Side-chain replacements in a minibinder for RecX

The target was the bacterial regulatory protein RecX: MAKRAVTADEARVRLETLCARSEQCRSEVRRKLVTWGISAAEREAIVERLIERRFVDDERYARAYVRDKFIFSRWGRRKIALGLASKRIPRDVADEALRDEIDEEDYLVALRSLLRAKARGMERPVGRDDRMRLFRFGVQRGFEPGLVGDALRTVDCDDDDDE

The starting design was a 73-residue minibinder: MSDWEREFKEIEIELREEYLQKYRKAVKKYFEVYAEKMAGGASIPIDDRLDELRDQIAENYVFAVDLLKELEK

In silico complex, binder last:
């Protein structure tokens, strides 16, 4: 039984197709090339070509990642930043994407909305145990502990607003 | 206030342990899928699954380390 090797040309074409369908970063394409058994020299040549042809761009990737995780996954900055770090996005690129793609006012609104949605099934006023559950939940979603704590200090105060 | 701060720190410790447990589970699952690859041969779906698990491993480990740094403040 012959093992089918992926040639460098086949790998490149497949990666171009994948990049056209969804954003990929350098580390993701490099890992796929390793998994496919492409030699180190050929891997770096393929990655360089993908970058030159603009199929791969870590800055573009980071901005899309930030938007997707904040808007649709409802993640806080810490979780998004750690996700970008795990994908080997340079720290300065990740920091710029987070600053540019997430407005501070929108961030605090999203945090309060997330906590209020989680609290919907809880008794009012929110008791001690439920407040700790909300704190855990906010931190697990990647929001800064200080901001979560601050939001929770007024979680019942927002119910005083008239309509 | 100091009561809330102490309890919040305890929760941060618990979360770090939870992320470490998720990390260990993802590593175990990774090697199970890897064994399947070795037994059944390489395939694109198996390779994609391994990539996904590798991402999970890295994210859970890095988040646990970040919580440790926060607790040291």
């Amino acid at each position: 039984m012959a093992k089918r090797a992926v040639t460098a040309d086949e790998a490149r074409v497949r990666l171009e197709t994948l990049c056209a369908r969804s954003e990929q970063c350098r580390s993701e394409v490099r890992r796929k090339l390793v998994t496919w058994g492409i030699s180190a020299a050929e891997r770096e040549a393929i990655v360089e070509r993908l970058i030159e042809r603009r199929f791969v761009d870590d800055e573009r990737y980071a901005r899309a990642y930030v938007r997707d995780k904040f808007i649709f996954s409802r993640w806080g900055r810490r979780k998004i930043a750690l996700g970008l770090a795990s994908k080997r996005i340079p720290r300065d690129v990740a920091d710029e994407a987070l600053r540019d793609e997430i407005d501070e006012e929108d961030y605090l609104v999203a945090l309060r909305s997330l906590l209020r949605a989680k609290a919907r099934g809880m008794e009012r006023p929110v008791g001690r145990d439920d407040r700790m559950r909300l704190f855990r939940f906010g931190v697990q979603r990647g929001f800064e502990p200080g901001l979560v704590g601050d939001a929770l200090r007024t979680v019942d105060c927002d119910d005083d607003d008239d309509e | 206030m100091s009561d809330w701060e102490r309890e919040f720190k305890e929760i941060e410790i618990e979360l770090r342990e939870e992320y470490l447990q998720k990390y260990r589970k993802a590593v175990k699952k990774y090697f199970e899928v890897y064994a399947e690859k070795m037994a059944g041969g390489a395939s694109i779906p198996i390779d994609d699954r391994l990539d996904e698990l590798r991402d999970q491993i890295a994210e859970n480990y890095v988040f646990a380390v970040d919580l440790l740094k926060e607790l040291e403040k």

The site on RecX was mostly helical. It combined nonpolar residues, including Leu82, Met132, Phe135, Val139, Pro145 and Leu152, with positively charged ones, including Arg78, Lys79, Arg128, Arg131, Arg136 and Arg153. All structures and outcomes here were computed, not measured, and real binding may differ. Each mutant was made from the best design so far, called the baseline, and compared with it.

The first mutant changed glutamate 59 to arginine in the binder's second helix. The starting design had no reliable placement on RecX, so the glutamate had no assignable contacts. The prediction was that this was probably a neutral change. The arginine found no consistent partner on the target, and the starting design remained the baseline.

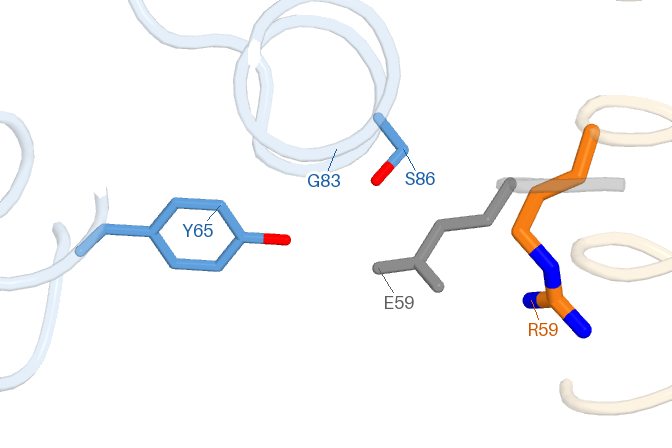
Glutamate 59 (gray) to arginine (orange), with the target's Tyr65, Gly83 and Ser86 in blue. These views use one predicted model apiece and draw its polar contacts as dashes; a bond that most other predictions lack is treated as absent in the text.

In the first helix, glutamate 12, likewise without assignable contacts, was changed to leucine. This replacement was predicted to favor binding. The binder now took a defined position, with Leu12 against the target's Phe135, Val139 and Pro145. That nonpolar patch probably suited leucine better than a carboxylate, which is costly to pull out of water. Leu12 was carried forward.

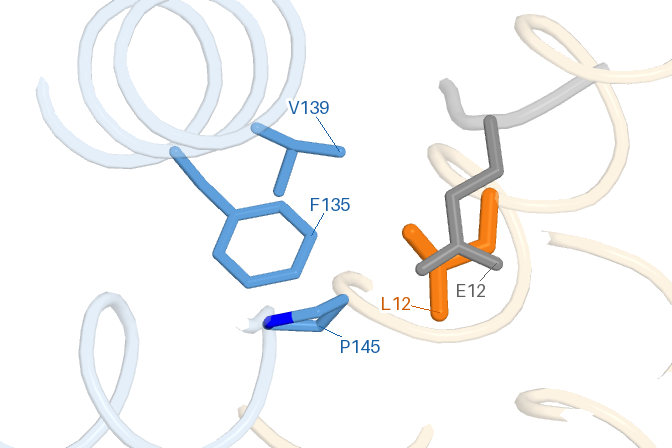
Glutamate 12 to leucine, with the target's Phe135, Val139 and Pro145.

Next came glutamate 70 to methionine, near the end of the second helix. The glutamate had formed a salt bridge with the target's Arg78 and rested on its Pro145. Judged against the baseline, the mutant had diminished predicted binding and was set aside. It could no longer be placed reliably on RecX, leaving no contacts to explain the decline.

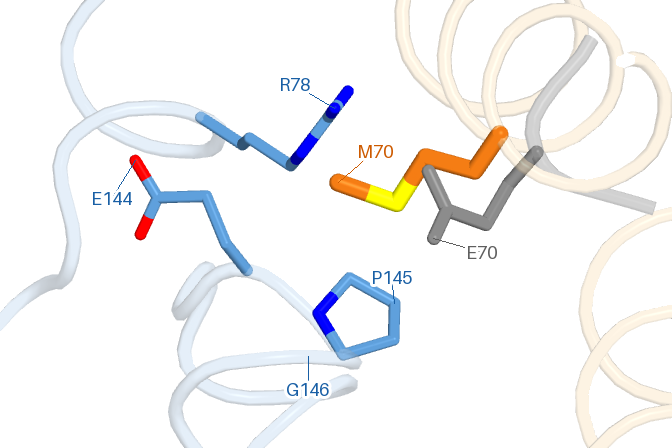
Glutamate 70 to methionine, with the target's Arg78, Glu144, Pro145 and Gly146.

Leucine 12, which lay against the target's Phe135, Val139 and Pro145, was then changed to tryptophan. Predicted binding moved downward, and the binder lost its well-defined position. Tryptophan is also hydrophobic, so its bulky, rigid rings may simply have been a poor fit for the patch. Leucine stayed.

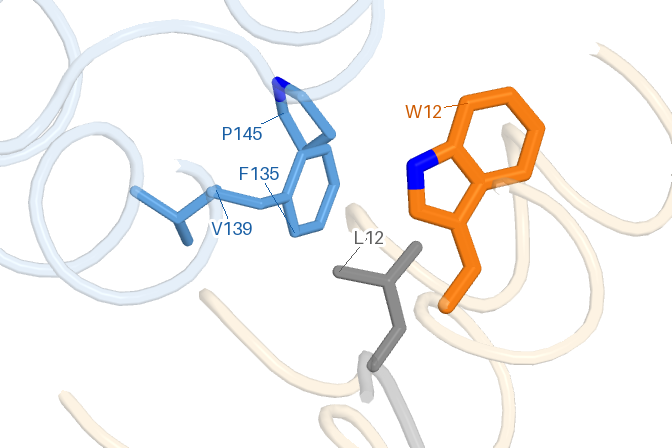
Leucine 12 to tryptophan, with the target's Phe135, Val139 and Pro145.

Changing phenylalanine 63 to tyrosine added a hydroxyl to a second-helix ring that touched the target's Leu82. As modelled, this was probably neutral. Tyrosine kept that contact, as its similar shape would suggest, and the binder's Asp51 came to touch the target's Arg31. The baseline was unchanged.

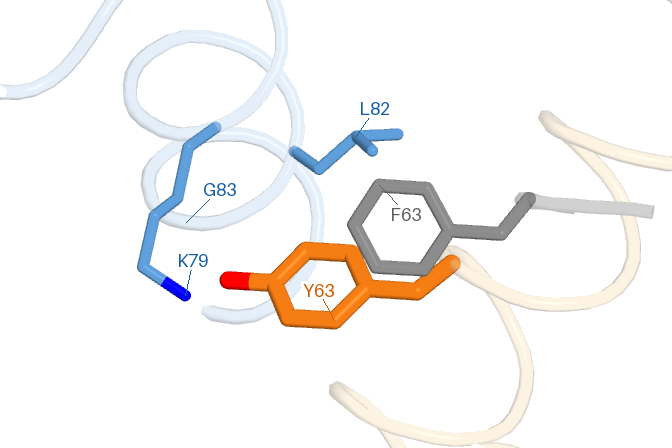
Phenylalanine 63 to tyrosine, with the target's Lys79, Leu82 and Gly83.

Isoleucine 11 to valine shortened a first-helix side chain that sat against the target's Met132, Phe135 and Arg136. The replacement had a neutral influence on computed binding and was not kept. Valine reached the same residues, which may be why the trimming mattered little, although the binder's Trp4 lost touch with the target's Arg128.

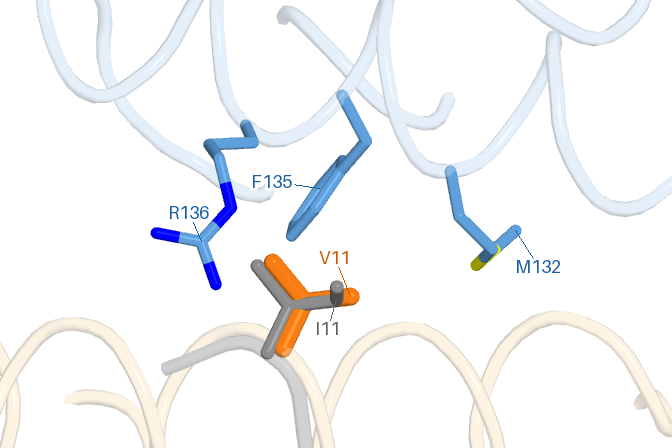
Isoleucine 11 to valine, with the target's Met132, Phe135 and Arg136.

Glutamate 70, which paired with the target's Arg78 and touched its Pro145, was next changed to phenylalanine. Compared with the baseline, predicted binding was about the same, and glutamate stayed. The ring lay against both target residues, while the binder's Trp4 parted from the target's Arg128. The salt bridge thus seemed dispensable, perhaps because an aromatic face can also interact favorably with arginine.

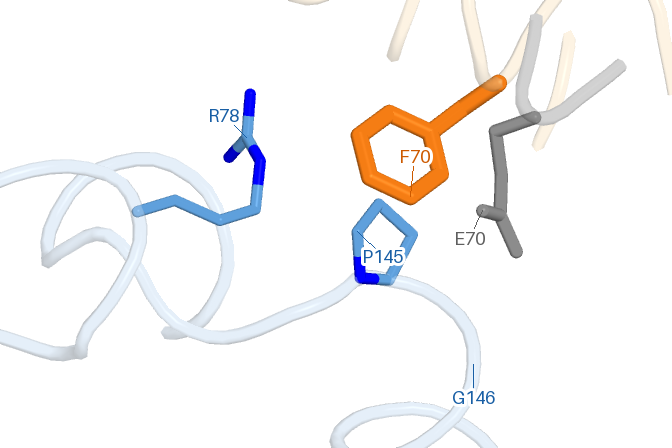
Glutamate 70 to phenylalanine, with the target's Arg78, Pro145 and Gly146.

Glutamate 7 to valine altered a first-helix residue that formed a salt bridge with the target's Arg128 and touched its Met132. Expected binding showed no clear movement. Valine still met Met132, though the binder's Phe8 no longer did. The binder's Asp3 took over the pairing with Arg128, possibly compensating for the missing glutamate. The baseline stood.

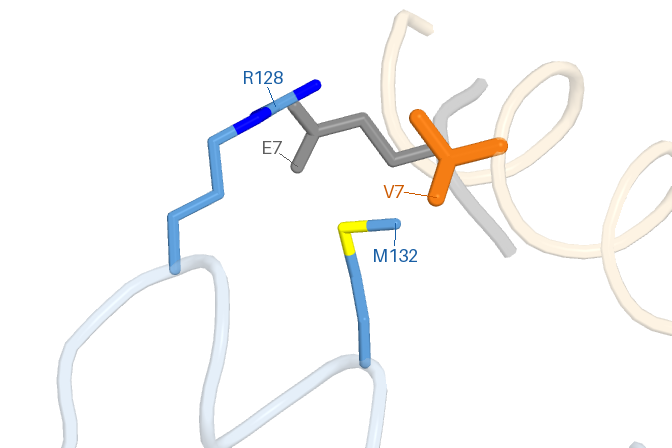
Glutamate 7 to valine, with the target's Arg128 and Met132.

Phenylalanine 8 to lysine put a charge in the first helix where a ring had contacted the target's Met132, Phe135 and Gly149. The prediction suggested a neutral change, and it was not adopted. Lysine touched only Phe135, but the binder's Trp4 traded the target's Arg128 for Phe135 and may have made up for some of the lost packing.

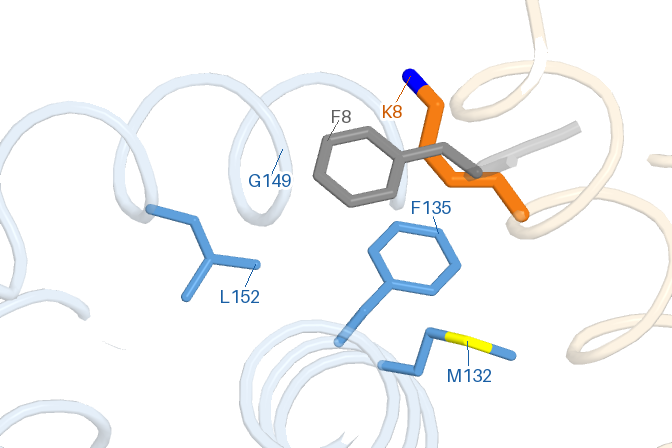
Phenylalanine 8 to lysine, with the target's Met132, Phe135, Gly149 and Leu152.

Phenylalanine 8 to threonine exchanged the same ring for a small polar side chain. This neither favored nor disfavored modelled binding. Threonine kept the contacts with the target's Met132 and Phe135 but not Gly149, and the binder's Trp4 again left Arg128 for Phe135. Phenylalanine stayed, though this baseline did not appear to need a ring there.

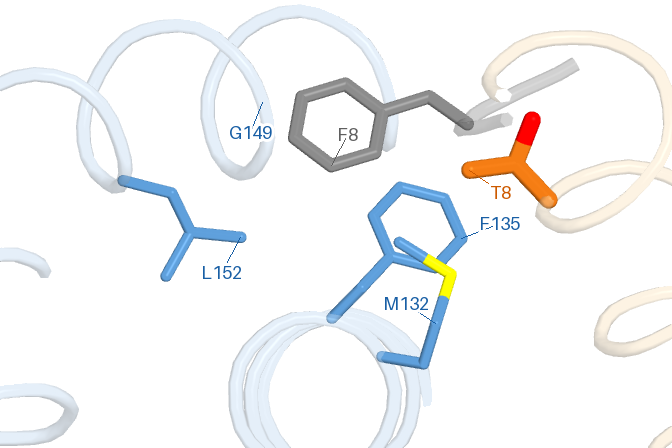
Phenylalanine 8 to threonine, with the target's Met132, Phe135, Gly149 and Leu152.

Phenylalanine 63, which leaned on the target's Leu82, was then changed to isoleucine. Judged against the baseline, this conferred greatly improved predicted binding. The binder shifted on RecX, and Ile63 met the target's Val139. The binder's Trp4 moved from the target's Arg128 and Arg131 to its Gly149 and Arg153, while the binder's Glu7 switched its salt bridge from Arg128 to Arg131. Since tyrosine had made little difference, trading an aromatic ring for a smaller, branched side chain may have let the whole interface settle more favorably. Ile63 joined Leu12 in the baseline.

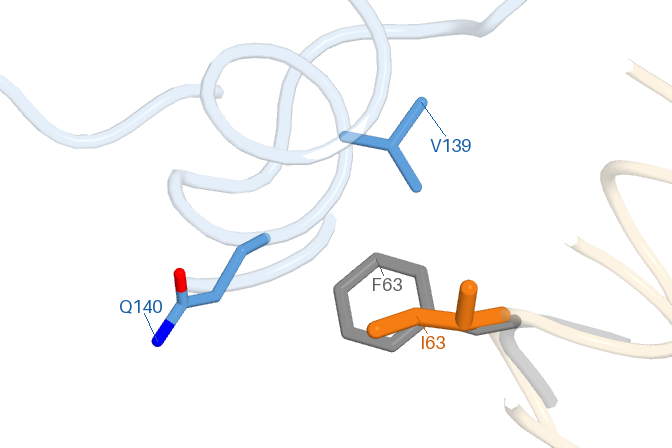
Phenylalanine 63 to isoleucine, with the old binder overlaid on the new pose beside the target's Val139 and Gln140.

In this arrangement glutamate 70 rested on the target's Pro145 and Gly146, and the next mutant changed it to leucine. Predicted binding went sharply downward, so glutamate was retained. Leucine touched the same residues, and the contacts did not explain the loss.

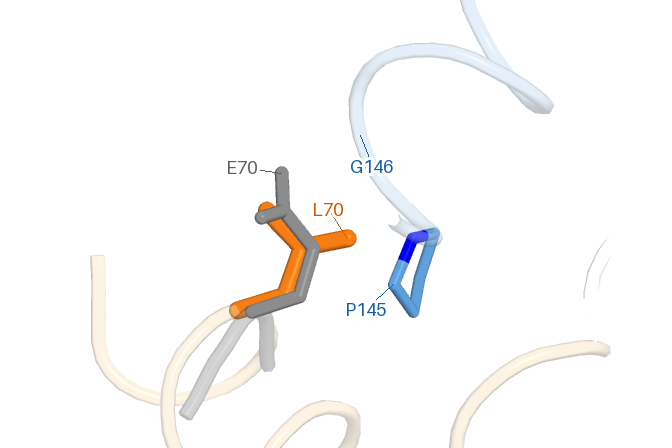
Glutamate 70 to leucine, with the target's Pro145 and Gly146.

Isoleucine 11, now in contact with the target's Met132 and Phe135, was changed to methionine. By prediction, this was probably a better binder. Methionine had the same partners, and its longer, flexible chain may have fitted them more closely. The contacts alone did not account for the gain, since the binder also lost Glu14's salt bridge to the target's Arg128, Glu18's packing against its Arg136 and Ile63's contact with its Val139. Met11 was carried forward.

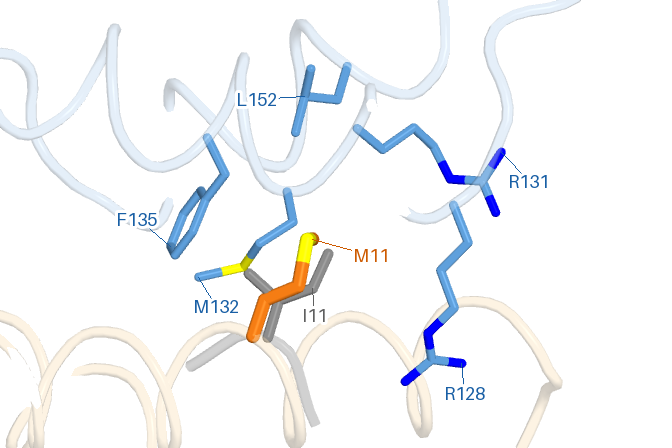
Isoleucine 11 to methionine, with the target's Arg128, Arg131, Met132, Phe135 and Leu152.

Alanine 58 to isoleucine enlarged a second-helix residue that only grazed the target's Leu82. The influence on predicted binding was neutral. Isoleucine also made just a glancing contact, suggesting that the position was too peripheral for added bulk to help. Alanine remained.

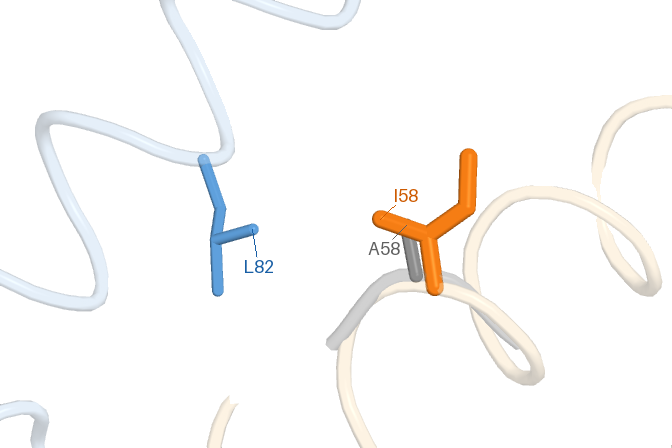
Alanine 58 to isoleucine, with the target's Leu82.

Glutamate 14 to glutamine removed the charge from a first-helix residue that touched the target's Met132 and formed a salt bridge with its Arg136. Relative to the baseline, computed binding was essentially unchanged, and glutamate stayed. Glutamine kept the Met132 contact without the salt bridge, which may have been worth little because the binder's Glu18 could also pair with Arg136.

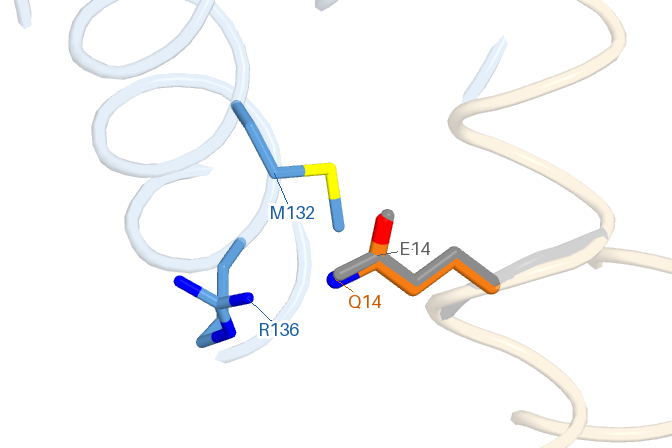
Glutamate 14 to glutamine, with the target's Met132 and Arg136.

Tryptophan 4 to phenylalanine placed a smaller ring early in the first helix, where tryptophan lay across the target's Gly149, Leu152 and Arg153. Predicted binding held about level. Phenylalanine still reached Leu152 and Arg153, which was perhaps enough, and the binder's Glu7 gained a salt bridge with the target's Arg128. Tryptophan was retained.

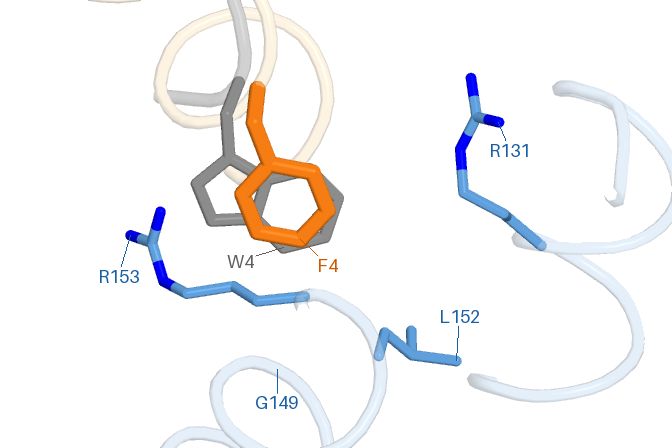
Tryptophan 4 to phenylalanine, with the target's Arg131, Gly149, Leu152 and Arg153.

The best design overall carried Met11, Leu12 and Ile63, had a confidently modelled interface, and was predicted to bind far better than the start: MSDWEREFKEMLIELREEYLQKYRKAVKKYFEVYAEKMAGGASIPIDDRLDELRDQIAENYVIAVDLLKELEK

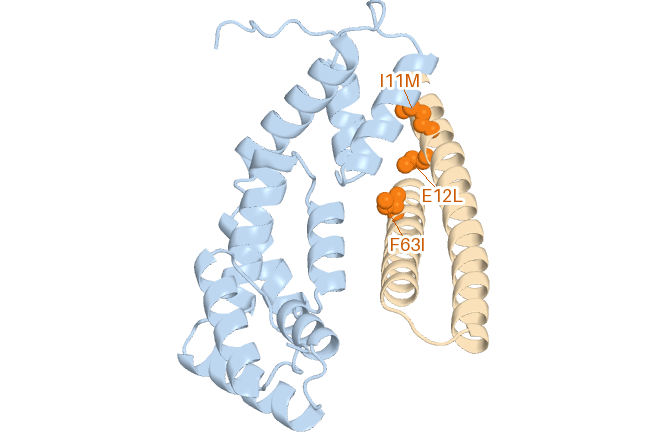
The final complex, with RecX in pale blue, the binder in pale orange, and its replaced side chains Met11, Leu12 and Ile63 as orange spheres.

The predictions favored a nonpolar core around the target's Phe135, supplied by the binder's Phe8, Met11, Leu12, Leu15 and Leu67. Shape mattered within it: leucine did better than glutamate or tryptophan at position 12, and methionine better than isoleucine at 11. At position 63, isoleucine was strongly favored over phenylalanine, probably for how it let the binder sit, since its own contact did not last. Beyond the core, the binder's Val62 covered the target's Leu82, and either aromatic ring tried at position 4 reached the target's Leu152 and Arg153.

Around this core, the favored design met the target's positive charges with acidic side chains, pairing its Glu7 with Arg131, Glu10 with Arg128, Glu14 and Glu18 with Arg136, Glu59 with Lys79 and Asp66 with Arg78. Some single charges, as at binder position 14, appeared expendable. The predictions argued against glutamate or a very bulky ring at binder position 12, an aromatic ring at 63, and methionine or leucine at 70, where nothing tried improved on glutamate.